# Antibody Fv variants against a YopX domain protein

The target was a bacterial YopX protein domain-containing protein: MKMKKTYFVYRDSEALERQSDGAEFCKIPEFYDEQIYFYCDEYMLFWASIEDVGDLNKARDFKLKDNIVPATLEEISDEGLIGYIDTVKQYNIENGKVVGINYIHLDS

Starting Fv (heavy and light residues prefixed H: and L:, target residues unprefixed, each chain numbered sequentially): VH: QVQLVQSGAEVKKPGSSVKVSCKASGGTFNIYITNWVRQAPGQGLEWMGGILALFDIANYAQKFQGRVTITADKSTSTAYMELSSLRSEDTAVYYCARRGDDDHRLKGALDVWGQGTTVTVSS VL: QSVLTQPPSASGTPGQRVTISCSGSSSNIGNLRVNWYQQLPGTAPKLLIYDILMRPSGVPDRFSGSKSGTSASLAISGLQSEDEADYYCAAIDISLNERVFGGGIKLTVL

Modelled complex:
């Protein structure tokens, strides 16, 4: 069985000196809120709003009992956030095994 | 390519503190976490914590909470790790490590390591 | 007591393929990336594999990474004597909010 798992990344190219390497668009299923969150795994921090990404006064360090999942392109589009996507990362999965990764960087 | 240079070896008595420095050169400092990882003789790698100098925010492994303080000096591009109330089991090599700044795909990976600082705790 | 579990040792002979394992959970490897570090005796660790299967510049393609479920694997094909080292898996654990390493595995080349 062949699958793809796709992650969308926000990274503000105009604030590189003041911003981390970016944050992934994600959902937190255990919250049951359908909210898109922004997760930076390098910092281990979450933001609830795209405007707040990189502002540590508004960051959350959720201790989750369950997983996080990537937000879909449809979910991001429904929130009007397509224009914030900087990088697309796709894992290629065959029979449950990650066998490849594609990185797509979206230029301005 | 960023390089990390650490302070020299230390010999300490139990109950004292040690402060190890890690100077970054040849790259950006403020927006990358400087991590501290230790390794006792014959043992594995153990993450202690890290600091994001841009916002002066440190995160610590629970095991070291209360004994470790990680700080940064943006003007000298230097991170510091201070471990207090030293015990003999704190004898280890202490490394700083971080992501290189040439490839954002390395997010979270530690591809740049300091040379290590040996701390010996003995009476 | 490592959050990520590795066997303490493995061995192989030159030219063989060896697979080194790392077992985690949904709070780390299952839903996040895994990295691998090689440590030669008396040296600092070296990044060997990042983001599950990507190789940094200078790492030969006989090193390969993979992940399935909550487990990760490092495969070394065409085993060479200089591959004798300690190997660590690493990940972020979102329930602890920590970076975690496996206990390390000593690979012996016979």
């Amino acid at each position: 069985m062949k699958m793809k798992k796709t992650y969308f990344v926000y990274r503000d190219s105009e604030a590189l000196e003041r911003q981390s390497d970016g944050a992934e668009f994600c959902k937190i299923p255990e919250f049951y809120d359908e909210q898109i969150y922004f997760y930076c795994d390098e910092y281990m921090l979450f933001w609830a709003s795209i405007e707040d990404v990189g502002d540590l006064n508004k960051a959350r360090d959720f201790k989750l009992k369950d997983n996080i999942v990537p937000a879909t392109l449809e979910e991001i589009s429904d929130e009007g956030l397509i224009g914030y996507i900087d990088t697309v990362k796709q894992y290629n999965i065959e029979n449950g095994k990650v066998v490849g990764i594609n990185y797509i960087h979206l230029d301005s | 390519q960023v390089q990390l240079v650490q302070s020299g070896a230390e010999v300490k008595k139990p109950g004292s503190s040690v402060k190890v420095s890690c100077k970054a050169s040849g790259g950006t400092f403020n927006i990358y976490i400087t991590n501290w990882v230790r390794q006792a003789p014959g043992q594995g790698l153990e993450w202690m914590g890290g600091i994001l100098a841009l916002f002066d925010i440190a995160n610590y492994a629970q095991k070291f909470q209360g004994r470790v303080t990680i700080t940064a000096d943006k003007s000298t591009s230097t991170a510091y790790m201070e471990l207090s109330s030293l015990r003999s089991e704190d004898t280890a090599v202490y490394y700083c490590a971080r992501r290189g700044d040439d490839d954002h795909r390395l997010k979270g990976a530690l591809d740049v390591w300091g040379q290590g600082t040996t701390v010996t705790v003995s009476s | 007591q490592s959050v990520l579990t590795q066997p303490p040792s493995a061995s192989g002979t030159p030219g063989q393929r060896v697979t080194i394992s790392c077992s985690g959970s949904s709070s780390n490897i299952g839903n996040l990336r895994v990295n691998w570090y090689q440590q030669l005796p008396g040296t600092a660790p070296k990044l060997l594999i990042y983001d599950i299967l990507m190789r940094p510049s200078g790492v030969p393609d006989r090193f390969s990474g993979s992940k399935s479920g909550t487990s990760a694997s490092l495969a070394i094909s065409g085993l060479q004597s200089e591959d004798e080292a300690d190997y660590y898996c690493a990940a972020i654990d979102i329930s602890l909010n920590e970076r975690v390493f496996g206990g390390g595995i000593k690979l012996t080349v016979l």

All structures and binding outcomes here were computed, and none was measured in an assay.

1. The first variant was H:R99N + H:G108H, both in CDR-H3. H:Arg99 had formed a salt bridge with Asp21, and H:Gly108 had grazed Glu42. Predicted affinity decreased sharply, so the starting Fv remained the working design. The variant could not be placed reliably on the target. Losing a charge pair and adding a ring where there had been no side chain were both plausible causes.

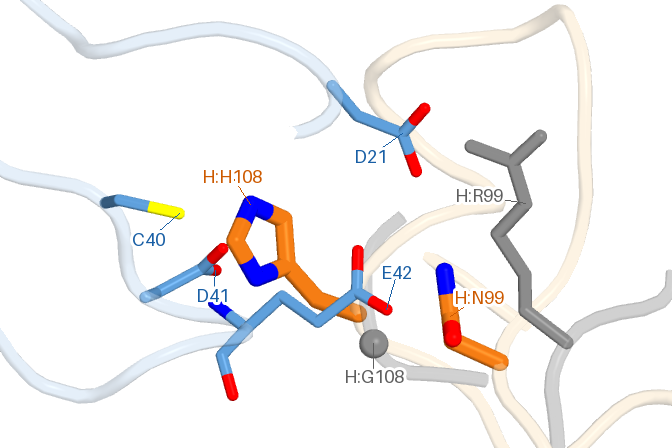
H:R99N + H:G108H near target Asp21, Asp41 and Glu42, with old side chains gray, new ones orange and target residues blue. Only one of the repeated predictions is pictured each time, with dashes for its possible hydrogen bonds; the text counts only contacts that most of the models share.

2. H:L54H + H:G108W replaced a CDR-H2 leucine that had rested against Arg18, along with the same glycine. The pair was predicted to weaken binding greatly and was dropped. No dependable binding geometry emerged. Tryptophan may have been too large for the space beside Glu42, although its effect could not be separated from that of the histidine.

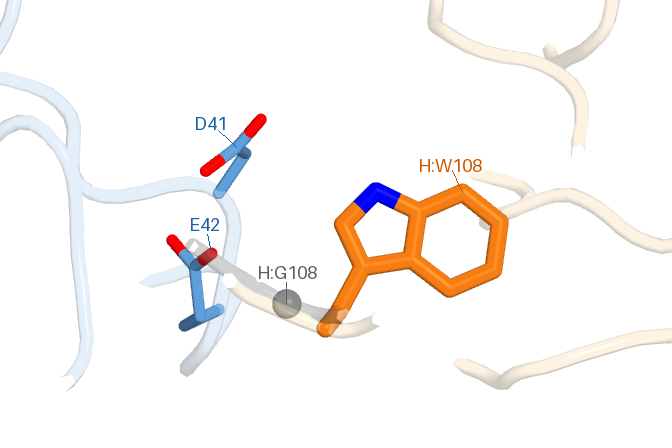
H:G108W beside target Asp41 and Glu42.

3. H:H104L + H:R105E changed neighbors in CDR-H3, where H:His104 had brushed the target's His105 and H:Arg105 had lain against Tyr103. Predicted affinity fell steeply, and neither edit was kept. The modelled complex was too uncertain to show new contacts. Possibly the glutamate added unwelcome negative charge to an aspartate-rich loop facing Asp21.

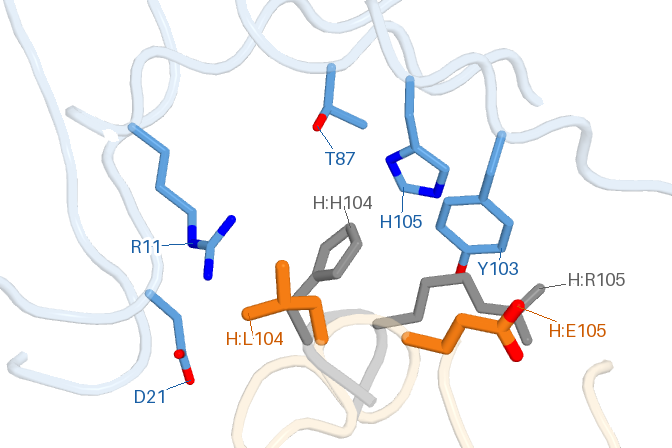
H:H104L + H:R105E with target Arg11, Asp21, Tyr103 and His105.

4. H:H104S + L:L53V altered that histidine again, together with a CDR-L2 leucine that had covered the target strand from Val98 to Ile101. The variant was predicted to strengthen binding and became the working design. L:Val53 covered the same stretch, and H:Ser104 just reached Asp21. Elsewhere, H:Ile31 met Gln19 and H:Tyr32 hydrogen-bonded to the Gln19 backbone, while L:Asp51 lost contact with Ile101. The smaller side chains may have let the loops settle more comfortably, but neither could be credited alone.

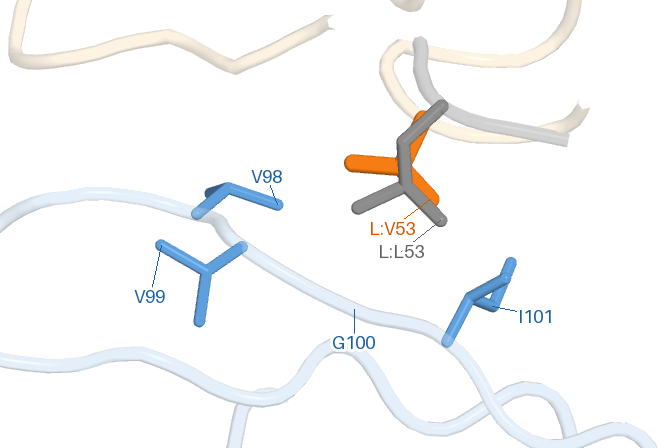
L:L53V against target Val98, Val99, Gly100 and Ile101.

5. H:Y32H + L:N97L involved two hydrogen-bonding residues: H:Tyr32 had bonded to the Gln19 backbone, and L:Asn97 in CDR-L3 to Asp61. A large decrease in predicted affinity followed, and the working design stood. The variant's position on the target was unresolved. A leucine side chain cannot form hydrogen bonds, so it was probably a poor partner for the aspartate.

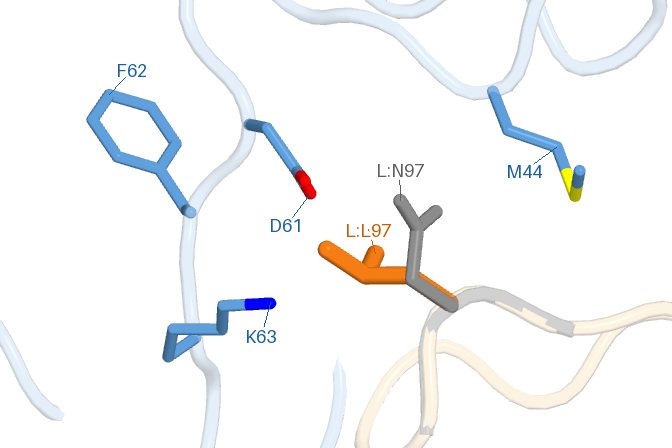
L:N97L near target Asp61, Phe62 and Lys63.

6. Next came H:I31D + H:L54V. In CDR-H1, H:Ile31 had touched Gln19 and made a backbone hydrogen bond to Tyr43, while H:Leu54 now only skimmed Glu17. These edits were predicted to weaken binding severely and were set aside. No trustworthy complex was obtained, but an aspartate close to Glu17 could have traded nonpolar contact for repulsion.

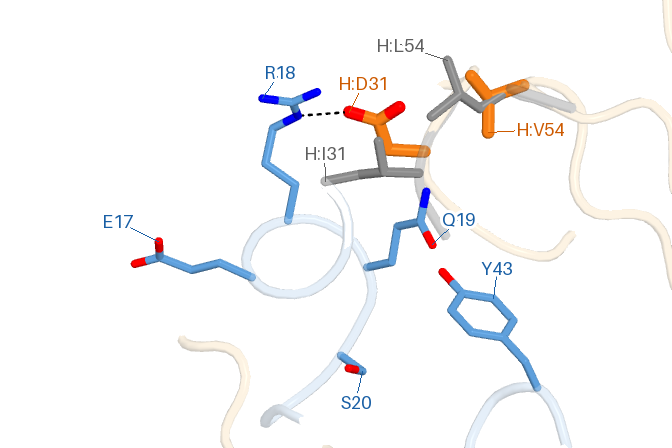
H:I31D + H:L54V with target Glu17, Arg18, Gln19 and Tyr43.

7. L:V53M + L:N97F replaced the valine on the Val98 to Ile101 strand and the asparagine bonded to Asp61. Predicted affinity dropped far below that of the working design, which was retained. The new contacts could not be established. As in variant 5, L:Asn97 had given way to a nonpolar residue, which suggested a shared cause, though methionine may also have been too long to sit against the strand.

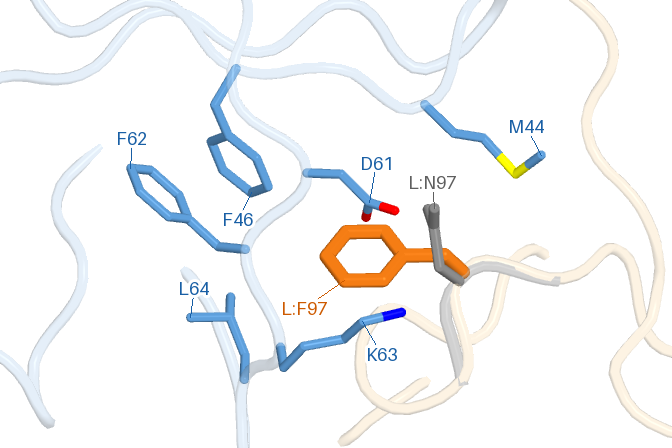
L:N97F among target Met44, Asp61, Phe62 and Lys63.

8. H:R105N + L:R33K exchanged two arginines. H:Arg105 had leaned on Tyr103, and L:Arg33 in CDR-L1 had formed salt bridges with Glu24 and Asp41 while lying near the positive Lys89. Predicted affinity increased, and both edits were carried forward. H:Asn105 still met Tyr103, now joined by L:Met54. L:Lys33 kept only the Asp41 bridge and remained near Lys89. The contacts did not clearly explain the gain, though removing the bulky guanidinium groups may have eased packing around Tyr103.

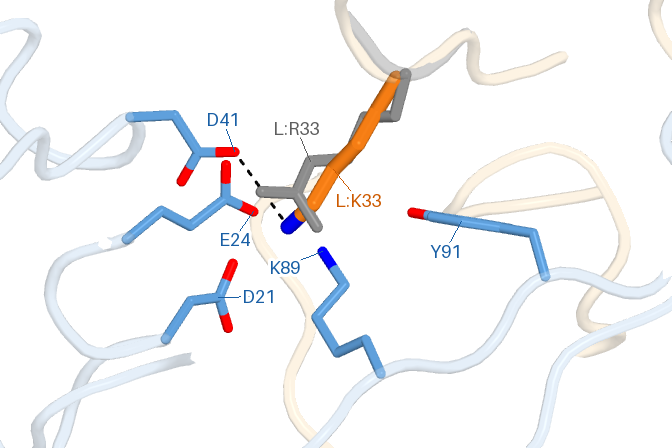
L:R33K with target Glu24, Asp41 and Lys89.

9. In H:Y32I + L:M54L, the outgoing tyrosine had contacted Gln19, and the CDR-L2 methionine had spanned Ile101 and Tyr103. The combination was predicted to weaken binding substantially and went no further. It yielded no convincing arrangement on the target. Branched leucine may have been unable to follow the surface that flexible methionine reached, although the isoleucine could also have contributed.

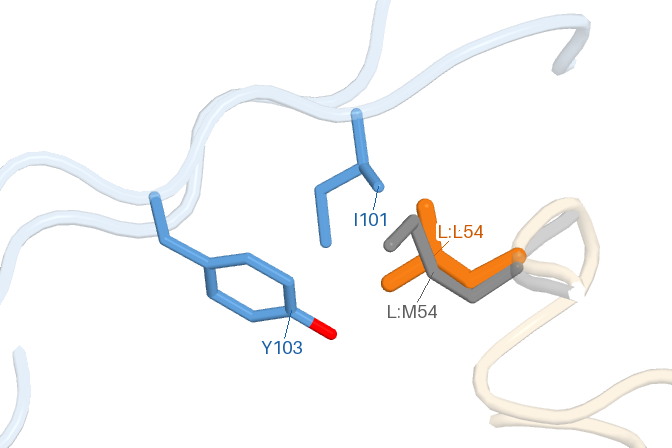
L:M54L beside target Ile101 and Tyr103.

10. H:F55K + H:I57L changed two CDR-H2 residues that had both rested on Leu56. Predicted affinity increased greatly, making this the working design. H:Lys55 maintained the Leu56 contact, while H:Leu57 lay only lightly against Leu45 and Leu56. No new salt bridge or hydrogen bond accounted for so large a gain. One possibility was that lysine packed through its carbon chain while offering a charged tip to solvent and to a generally acidic target.

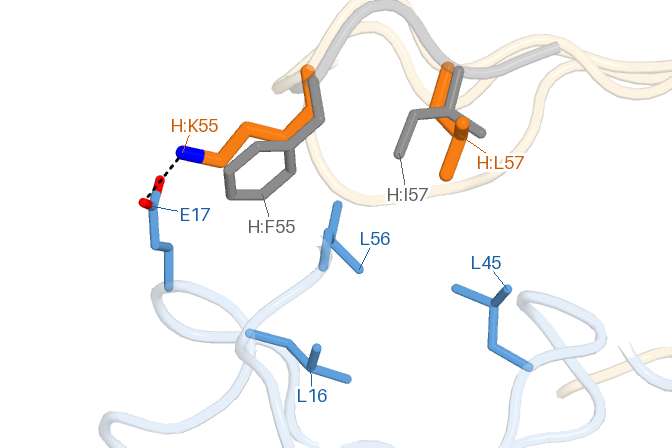
H:F55K + H:I57L near target Leu16, Glu17, Leu45 and Leu56.

11. H:K107Y + L:N31W put aromatic rings at two polar positions. H:Lys107 had hydrogen-bonded to the backbones of Asp21 and Gly22 and paired with Glu24, while L:Asn31 had touched Ile68 and made a backbone hydrogen bond to Tyr7. The variant was predicted to weaken binding by a wide margin and was not adopted. H:Tyr107 lay against Asp41 and Tyr103, and L:Trp31 against Glu24, Cys26 and Ile68 to Pro70. H:Ile33 lost its backbone bond to Glu42, and L:Met54 left Tyr103. The added packing apparently could not repay the lost polar interactions.

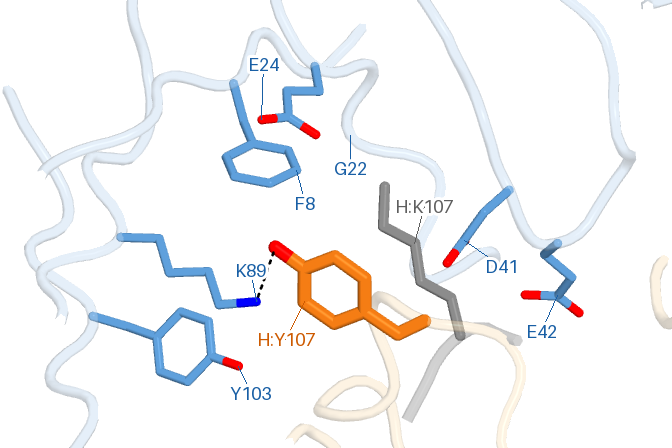
H:K107Y with target Gly22, Glu24, Asp41 and Tyr103.

12. H:Y32R + H:R99D followed. H:Tyr32 had by then been only marginally in contact with Gln19, Asp21 and Glu42, whereas H:Arg99 had bridged to Asp21 and pressed against Glu42. Predicted affinity decreased steeply, leaving the working design unchanged. Neither new residue held a consistent target contact, and the Fv shifted. L:Lys33 paired with Asp21, but the hydrogen bonds from H:Ile33 to Glu42 and from H:Lys107 to Asp21 disappeared, as did the contact of L:Ile94 with Asn67. The acidic patch probably repelled H:Asp99, and the new arginine did not appear to compensate.

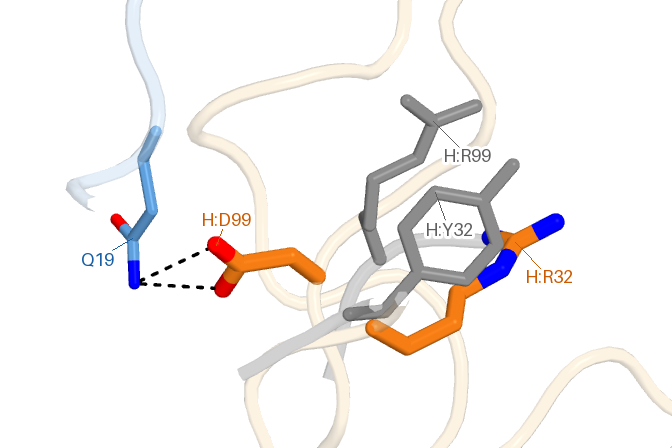
H:Y32R + H:R99D with target Gln19.

13. H:L52H + H:N59S edited CDR-H2, where H:Leu52 had nestled against Tyr43 and Leu56 and H:Asn59 had just reached Met44. The result was a large predicted weakening of binding, and both edits were discarded. How the variant would sit remained unclear. Since the leucine had made the fuller contact, a polar ring on that hydrophobic patch seemed the likelier cause.

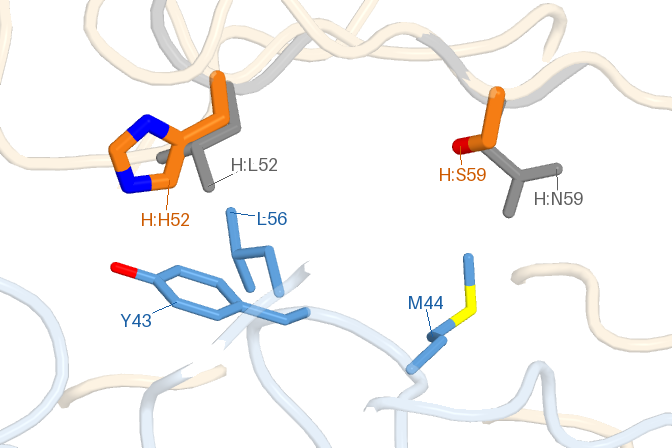
H:L52H + H:N59S near target Tyr43, Met44 and Leu56.

14. H:I33L + H:G108Y replaced two residues whose backbones had hydrogen-bonded to Glu42, with H:Ile33 also fitting against Glu42 and Tyr43. Predicted affinity fell sharply, and the pair was left out. The model settled on no reliable complex. Tyrosine thus echoed histidine and tryptophan in place of H:Gly108, consistent with a lack of room, although each had come with a second edit.

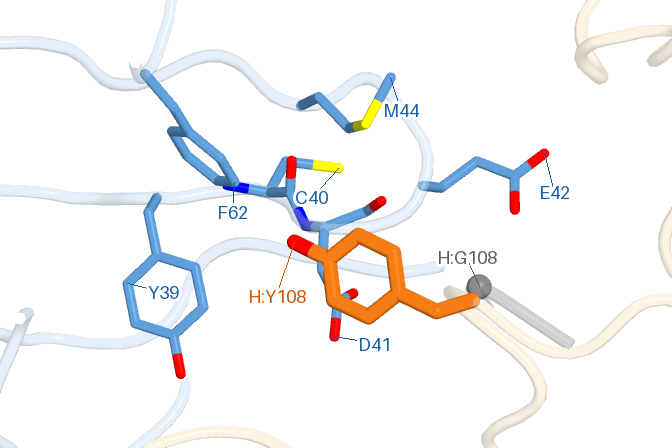
H:G108Y among target Tyr39, Asp41, Glu42 and Met44.

15. H:Y32K + H:R99K substituted lysines for the loosely engaged tyrosine and the arginine paired with Asp21. Predicted affinity was essentially unchanged, so the working design stayed. H:Lys99 formed salt bridges with Asp21 and Glu42, while H:Lys32 grazed Gln19 and Glu42. H:Asp103 and H:Asn105 gained backbone hydrogen bonds to Arg11 and Tyr103, respectively, but H:Ile33 lost its bond to Glu42 and H:Lys107 its hold on Asp21. Set beside variants 1 and 12, this suggested that positive charge mattered more than the particular shape of H:Arg99.

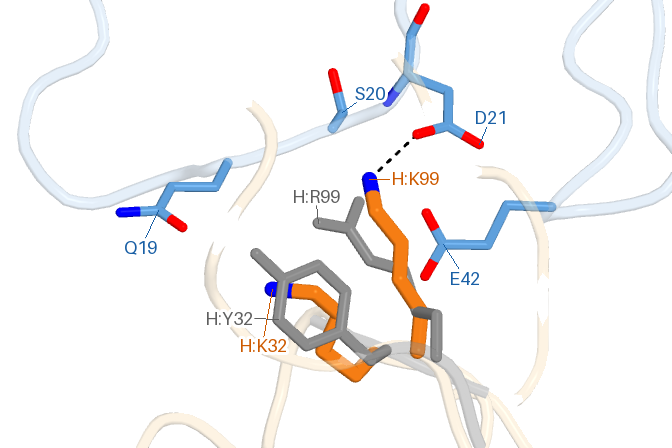
H:Y32K + H:R99K with target Gln19, Ser20, Asp21 and Glu42.

The best design overall was variant 10, carrying H:F55K + H:I57L + H:H104S + H:R105N + L:R33K + L:L53V. Its predicted affinity was far above that of the starting Fv, and its interface was modelled with confidence.

Final sequence: VH: QVQLVQSGAEVKKPGSSVKVSCKASGGTFNIYITNWVRQAPGQGLEWMGGILALKDLANYAQKFQGRVTITADKSTSTAYMELSSLRSEDTAVYYCARRGDDDSNLKGALDVWGQGTTVTVSS VL: QSVLTQPPSASGTPGQRVTISCSGSSSNIGNLKVNWYQQLPGTAPKLLIYDIVMRPSGVPDRFSGSKSGTSASLAISGLQSEDEADYYCAAIDISLNERVFGGGIKLTVL

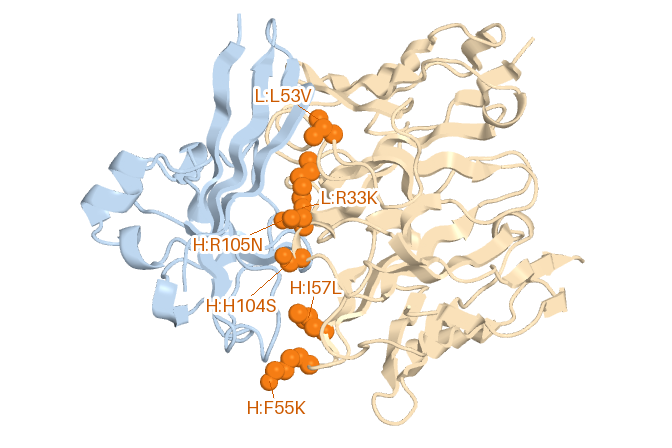
The whole final complex, with the target pale blue, the Fv pale orange and side chains that differ from the start as orange spheres.

The predictions favored positive side chains facing the target's acidic residues: arginine or lysine at H:99 for Asp21, H:Lys107 for Glu24 and the nearby backbone, and L:Lys33 for Asp41. L:Asp51 supplied the opposite charge for Lys89 and hydrogen-bonded to Tyr91 and Tyr103. Around these, moderately sized nonpolar residues carried the packing, with H:Ile33 and H:Leu52 on Tyr43, L:Ile52, L:Val53 and L:Met54 along the strand from Val98 to Tyr103, and L:Ile92 and L:Ile94 around Phe62. Glycine at H:108 and a hydrogen-bonding asparagine at L:97 were preferred. So were H:Lys55 with H:Leu57, H:Ser104 with L:Val53, and H:Asn105 with L:Lys33.

Because every edit came in a pair, preferences at single positions remained inferences. Within that limit, the predictions argued against acidic residues at H:31, H:99 or H:105, rings at H:107 or H:108, a polar residue at H:52, and a hydrophobic one at L:97.